# A nanobody against 4a-hydroxytetrahydrobiopterin dehydratase

We begin with a nanobody whose loops lie across helices of its target, 4a-hydroxytetrahydrobiopterin dehydratase from Pectobacteriaceae, and reach the target's N-terminal segment.

Starting design: QVQLVESGGGLVQAEGSLRLSCLVSGDVSLLGLMGWYRQAPGKQREFVARIAAYDNTKYADSVRGRFTISKDNSKKTLYLQMGSLQPEDTAVYYCRLLYVYEYWGQGTQVTVSS

Target: MSDSKNPSPLTDNDIQDLLNEFSNCKMDYSNGVSKVIQKFKFSNYLDSLKFLLLIGNKIDSMQHHPKIICEWDHLTLEWWTHSSRTLTSIDALMVRETQTIFRSFLSNK

Every structure and outcome here is a model's prediction, plausible but untested. Numbering runs sequentially along each chain, not by an antibody scheme.

In CDR1, L31 and L33 rest against target E97 and R96, respectively. In CDR2, R50 and K58 form salt bridges with target D17, while Y54 leans on target R103. In CDR3, the binder's own R96 pairs with target D14, and residues 98 to 102 meet target S89, L93 and the N-terminal segment. Each variant is built from, and compared with, the best design so far, the current lead.

## CDR1 and the surface around target L93

We start with L to S at position 31, where leucine lies against target E97. The variant ranks better and becomes the current lead. Serine hydrogen bonds to E97, and a smaller side chain may fit more comfortably beside that glutamate.

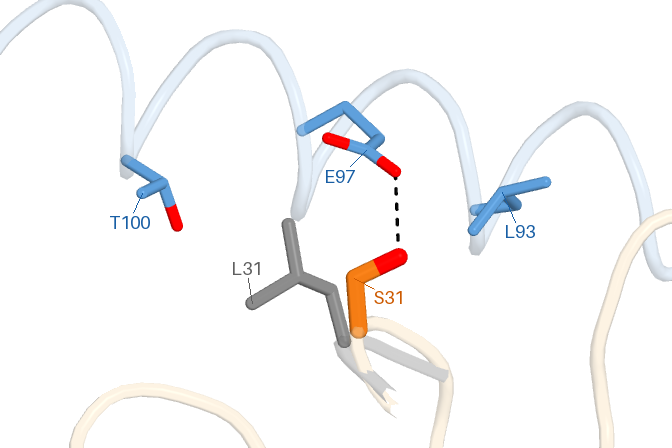
L to S at position 31 near target L93, E97 and T100, with the old side chain gray, the new one orange and target residues blue. Each close-up shows one of several predicted models, with close polar atoms joined by dashes; the discussion ignores those that don't recur across predictions.

Now combine L to W at position 33, A to V at 52, L to F at 98 and V to S at 100. L33 contacts target R96, A52 grazes target E21 and R96, L98 meets target L10 and S89, and V100 meets target S89 and I90. The result ranks far worse. The model finds no reliable pose, perhaps because of added bulk, though we cannot single out one mutation.

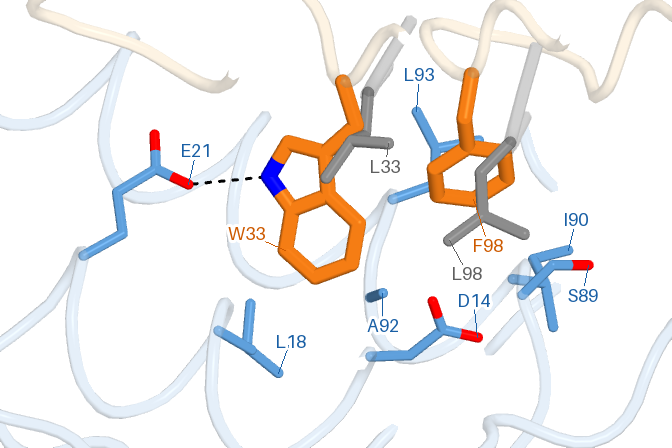
L to F at position 98 and L to W at 33, with target residues including D14, E21, S89 and L93.

Take Y to E at position 99, whose ring sits against target M62 and L93. The modelled interface deteriorates. Glutamate keeps L93 but loses M62, and binder A53 leaves target F22, although binder Y54 gains a hydrogen bond. A charge probably suits this nonpolar patch poorly.

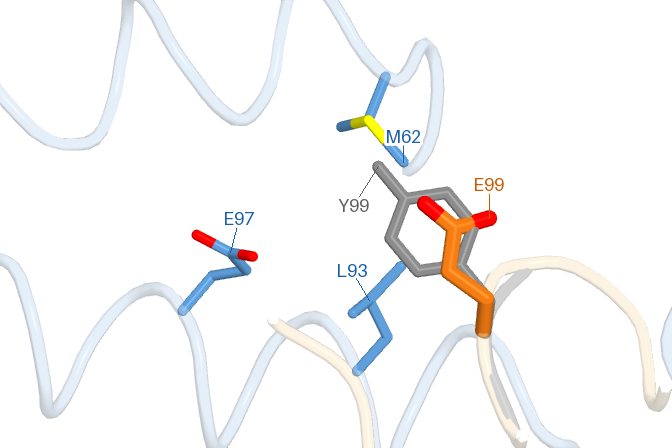
Y to E at position 99, beside target M62, L93 and E97.

## The aromatic residues of CDR2 and CDR3

Next comes Y to F at position 54. The tyrosine touches target F22, Q99 and R103 and hydrogen bonds to the Q99 backbone. The modelled interface improves, and this mutation is carried forward. Phenylalanine gives up the bond, keeps those neighbours and adds target T100, suggesting that ring packing matters more here than the hydroxyl.

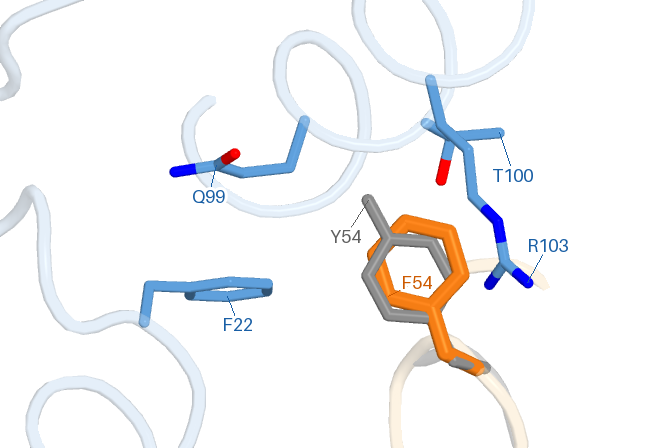
Y to F at position 54, among target F22, Q99, T100 and R103.

What about Y to R at position 103, where tyrosine has no lasting target contact? This ranks far worse. Arginine forms a salt bridge with target D3, but binder E102 now sits near target D14, and that repulsion may outweigh the gain.

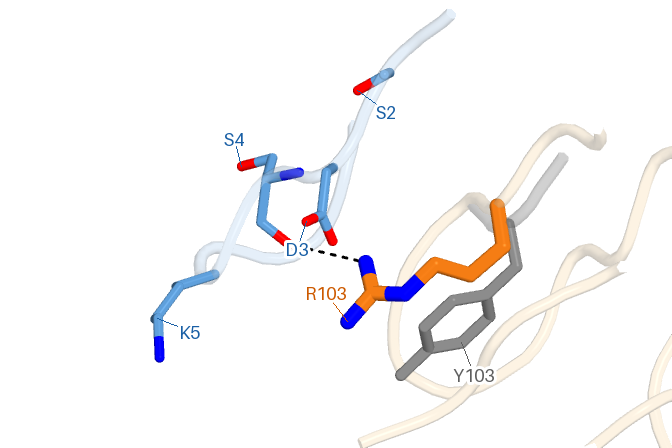
Y to R at position 103, near target S2, D3, S4 and K5.

Then we have Y to F at position 101. This tyrosine lies along target K5, N6 and P7, hydrogen bonding to the K5 backbone. The ranking hardly moves, so the current lead keeps tyrosine. Phenylalanine preserves the packing without the bond, so the ring seems to do most of the work.

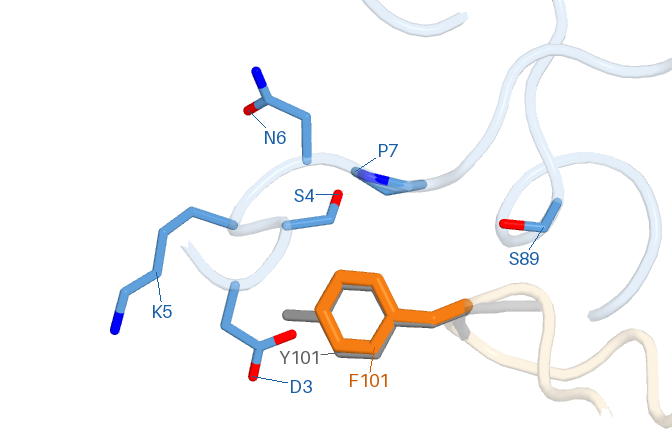
Y to F at position 101, with target residues including K5, N6 and P7.

## Around target D14, D17, E21 and E97

Consider R to N at position 50, where arginine rests against target D17 in a salt bridge. The variant ranks about level and is not kept. Asparagine hydrogen bonds to D17, which may compensate in this setting, while binder A53 loses touch with target R96.

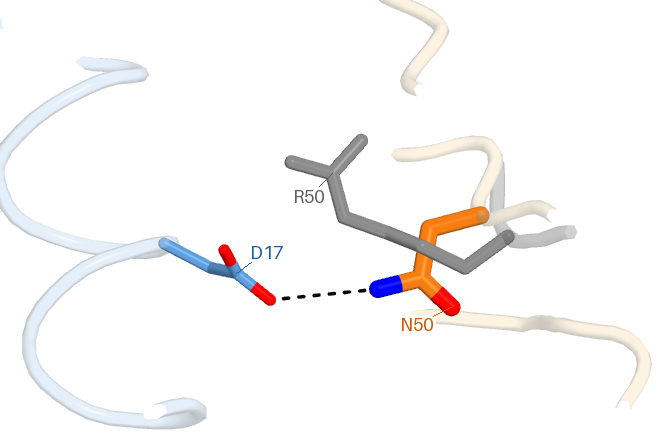
R to N at position 50, facing target D17.

With F to D at position 54, we replace the ring lying among target F22, Q99, T100 and R103. The modelled interface deteriorates sharply. That packing disappears, binder A52 and A53 lose contacts too, and aspartate sits near target E21. Lost packing and repulsion probably both contribute.

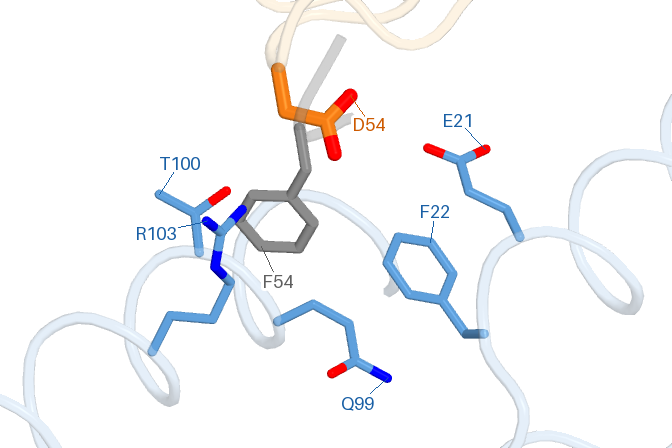
F to D at position 54, with target E21, F22, Q99, T100 and R103.

In CDR1, G to D at position 32 changes a glycine that only brushes target L93. The variant ranks much worse. Aspartate lands near target E97, while binder A53 loses target R96 and binder F54 loses target Q99. Repulsion here may unsettle the neighbouring loop.

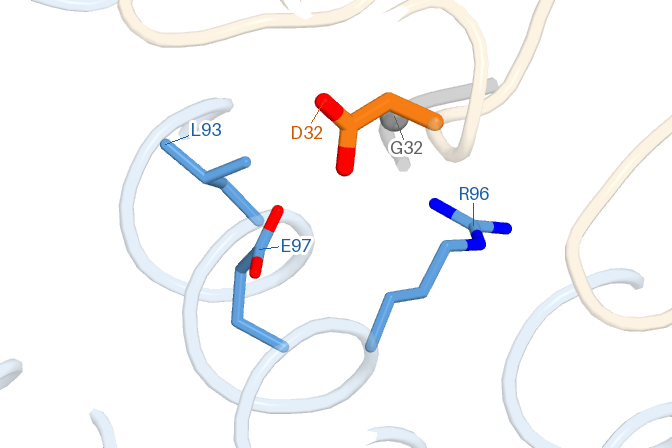
G to D at position 32, near target L93, R96 and E97.

Now we join S to L at position 31, A to G at 52 and V to I at 100. Beforehand, S31 hydrogen bonds to target E97, A52 touches target E21, and V100 contacts target I90 while its backbone bonds to target S89. Together they rank worse. Leucine holds no steady contact and glycine only skims E21, whereas isoleucine keeps the backbone bond and trades I90 for target M62. The loss at 31 may contribute, since serine outranked leucine earlier.

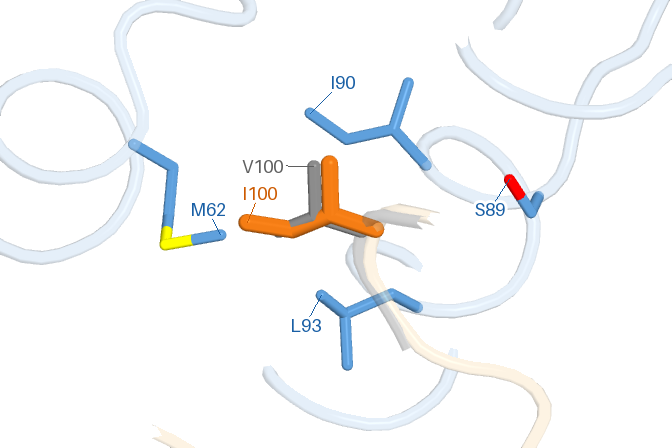
V to I at position 100, among target M62, S89, I90 and L93.

Next is R to H at binder position 96, the arginine paired with target D14. The modelled interface deteriorates badly. Histidine finds no steady partner, and binder L98 leaves target L10. Shorter and mostly uncharged, histidine apparently cannot stand in for the salt bridge.

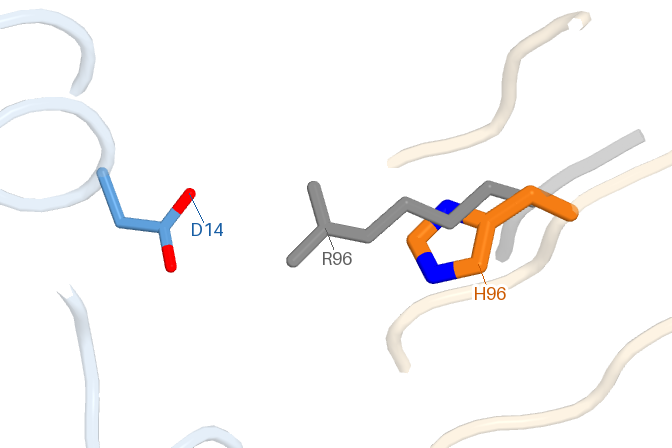
R to H at binder position 96, opposite target D14.

Suppose we combine R to N at position 50, A to N at 52 and R to H at 96. The original residues contact target D17, E21 and D14, respectively. This ranks far worse, and no dependable pose emerges. Histidine is costly by itself, so it could explain much of the drop.

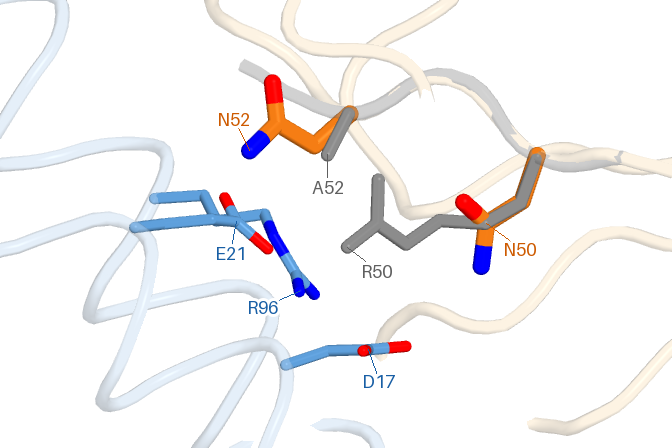
A to N at position 52 and R to N at 50, overlaid on the earlier design's pose near target D17, E21 and R96.

Another variant brings K to R at position 58, V to I at 100 and E to D at 102. K58 pairs with target D17, V100 meets target S89 and I90, and E102 grazes target S8 and S89. The modelled interface improves, and all three mutations join the current lead. R58 keeps the salt bridge, I100 adds target M62, and D102 remains peripheral. Binder A53 gains a backbone hydrogen bond to target E21 as binder A52 loosens from it. Fuller nonpolar packing may help, but the contributions cannot be separated.

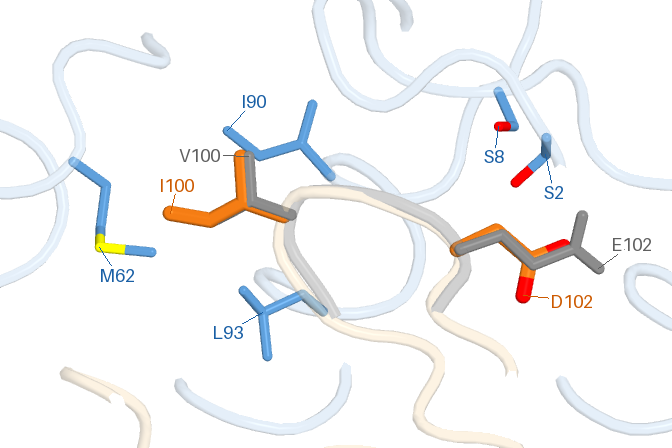
V to I at position 100 and E to D at 102, with target S2, S8, M62, I90 and L93.

On this background we revisit R to N at position 50, still salt bridged to target D17. This time it ranks worse. Asparagine again hydrogen bonds to D17. Binder I100 loses target I90, while binder A52 and L98 gain target E21 and D14, respectively. These shifts do not clearly explain why the outcome differs.

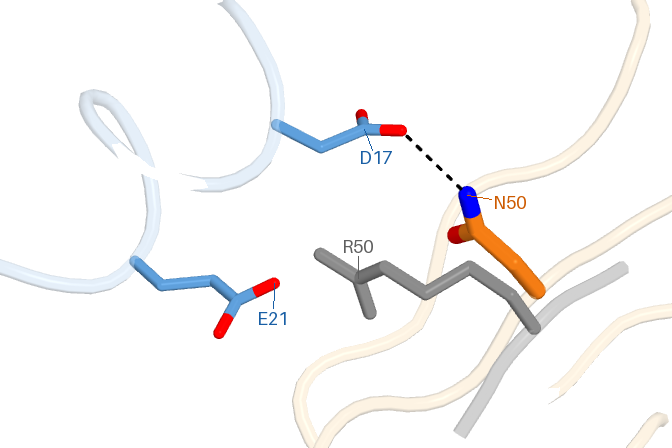
R to N at position 50, beside target D17 and E21.

## The loops across the target's helices

Here we make A to W at position 53, F to N at 54, Y to L at 99 and Y to A at 101. On the target, A53 meets E21 and F22; F54 meets Q99, T100 and R103; Y99 meets L93; and Y101 covers K5 through P7. The variant ranks far worse. It cannot be placed with confidence, plausibly because established rings are gone and tryptophan crowds a small site.

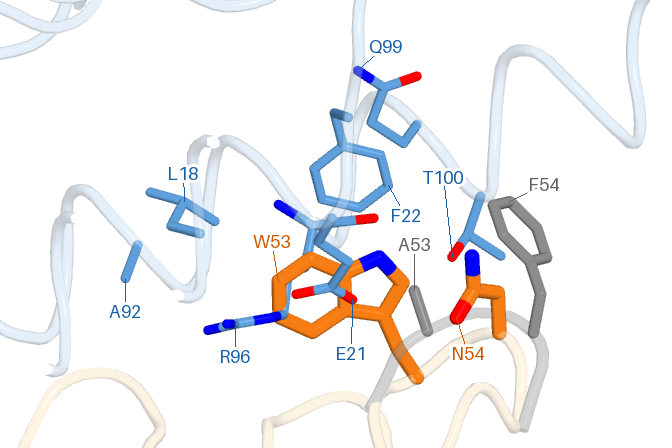
A to W at position 53 and F to N at 54, overlaid on the earlier design's pose with target residues including E21, F22, R96 and Q99.

Now take S to V at position 31, R to N at 50, A to G at 52 and D to G at 55. S31 hydrogen bonds to target E97, R50 pairs with target D17, A52 brushes target E21 and R96, and D55 has no stable contact. The combination ranks better and becomes the current lead.

Valine nestles against target R96 and E97, asparagine hydrogen bonds to target D17, and the glycines make little or no contact. Binder L98 gains target D14, while binder I100 loses target I90. Compact packing at 31, or removing an acid from a loop facing acidic residues, might help, but neither is tested alone.

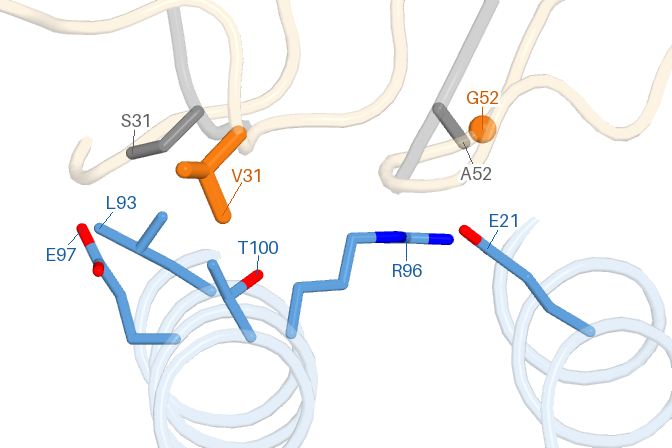
S to V at position 31 and A to G at 52, with target E21, L93, R96, E97 and T100.

We turn to F to Y at position 54, where the ring contacts target F22, Q99, T100 and R103. The modelled interface deteriorates. Tyrosine hydrogen bonds to T100 but no longer packs against it or Q99, and binder L33 and A53 lose target R96. Satisfying the hydroxyl seems to cost the ring its better fit.

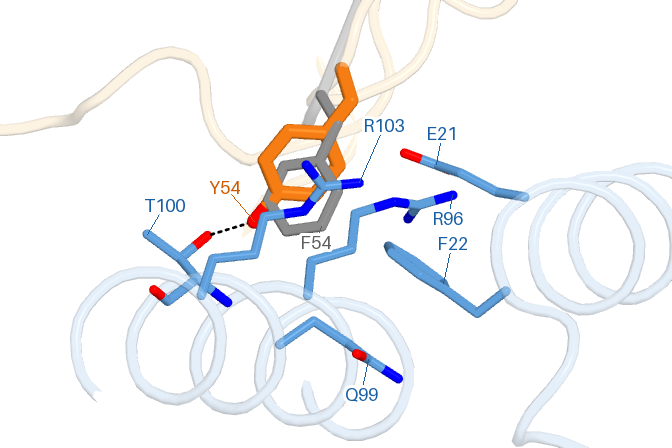
F to Y at position 54, with target residues including F22, Q99, T100 and R103.

Consider V to Q at position 31, F to E at 54, I to Q at 100 and Y to Q at 101. On the target, V31 touches R96 and E97; F54 occupies the F22 site; I100 meets M62, S89 and L93; and Y101 covers S4 through P7. This ranks far worse, with no trustworthy pose. Flexible polar side chains probably cannot replace so much packing at once.

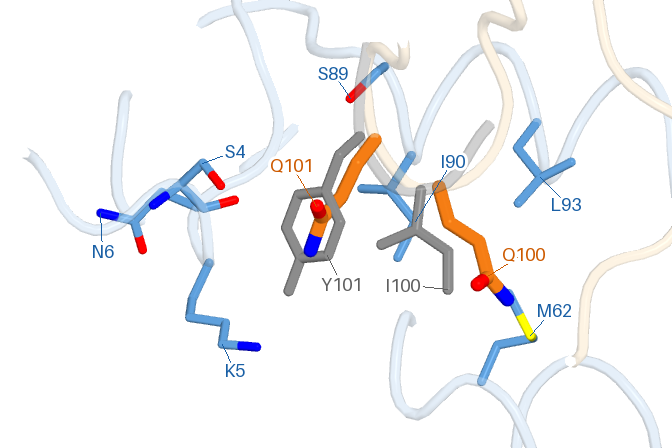
Y to Q at position 101 and I to Q at 100, overlaid on the earlier design's pose with target residues including K5, N6, M62 and L93.

## The whole interface

The best design overall carries V31, N50, G52, F54, G55, R58, I100 and D102. It ranks far better than the start, and its interface is predicted with confidence.

Final design: QVQLVESGGGLVQAEGSLRLSCLVSGDVSLVGLMGWYRQAPGKQREFVANIGAFGNTRYADSVRGRFTISKDNSKKTLYLQMGSLQPEDTAVYYCRLLYIYDYWGQGTQVTVSS

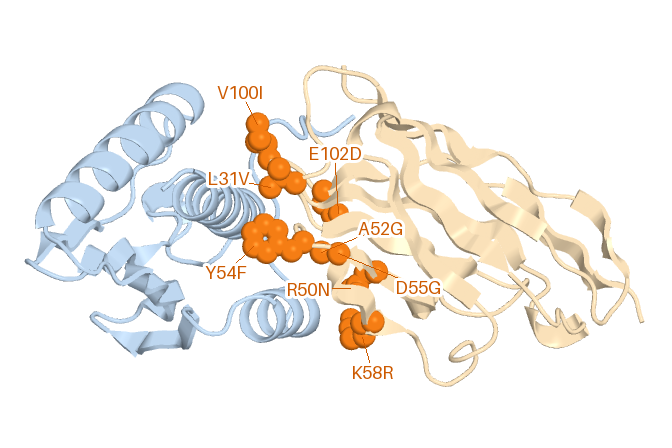
The final complex, with the target pale blue, the binder pale orange and side chains that differ from the start as orange spheres.

So what does this target want? The predictions favor phenylalanine at binder position 54, against target F22, Q99, T100 and R103. In CDR3 they favor an aromatic ring at 101 along the target's N-terminal segment, with L98, Y99 and I100 covering target L10, M62 and L93, and the backbone at 100 bonded to target S89.

They also favor positive charge opposite the target's acids: arginine at binder 96 for target D14, with a basic residue retained at 58 for target D17. Position 50 can take arginine or asparagine, depending on its surroundings, and position 31 appears to suit something compact, such as serine or valine.

The predictions argue against acids at binder positions 32, 54 and 99, against arginine at 103, and against replacing several packing residues at once. A new hydrogen bond or salt bridge is no guarantee of a better predicted interface when it comes with lost packing or like charges drawn together.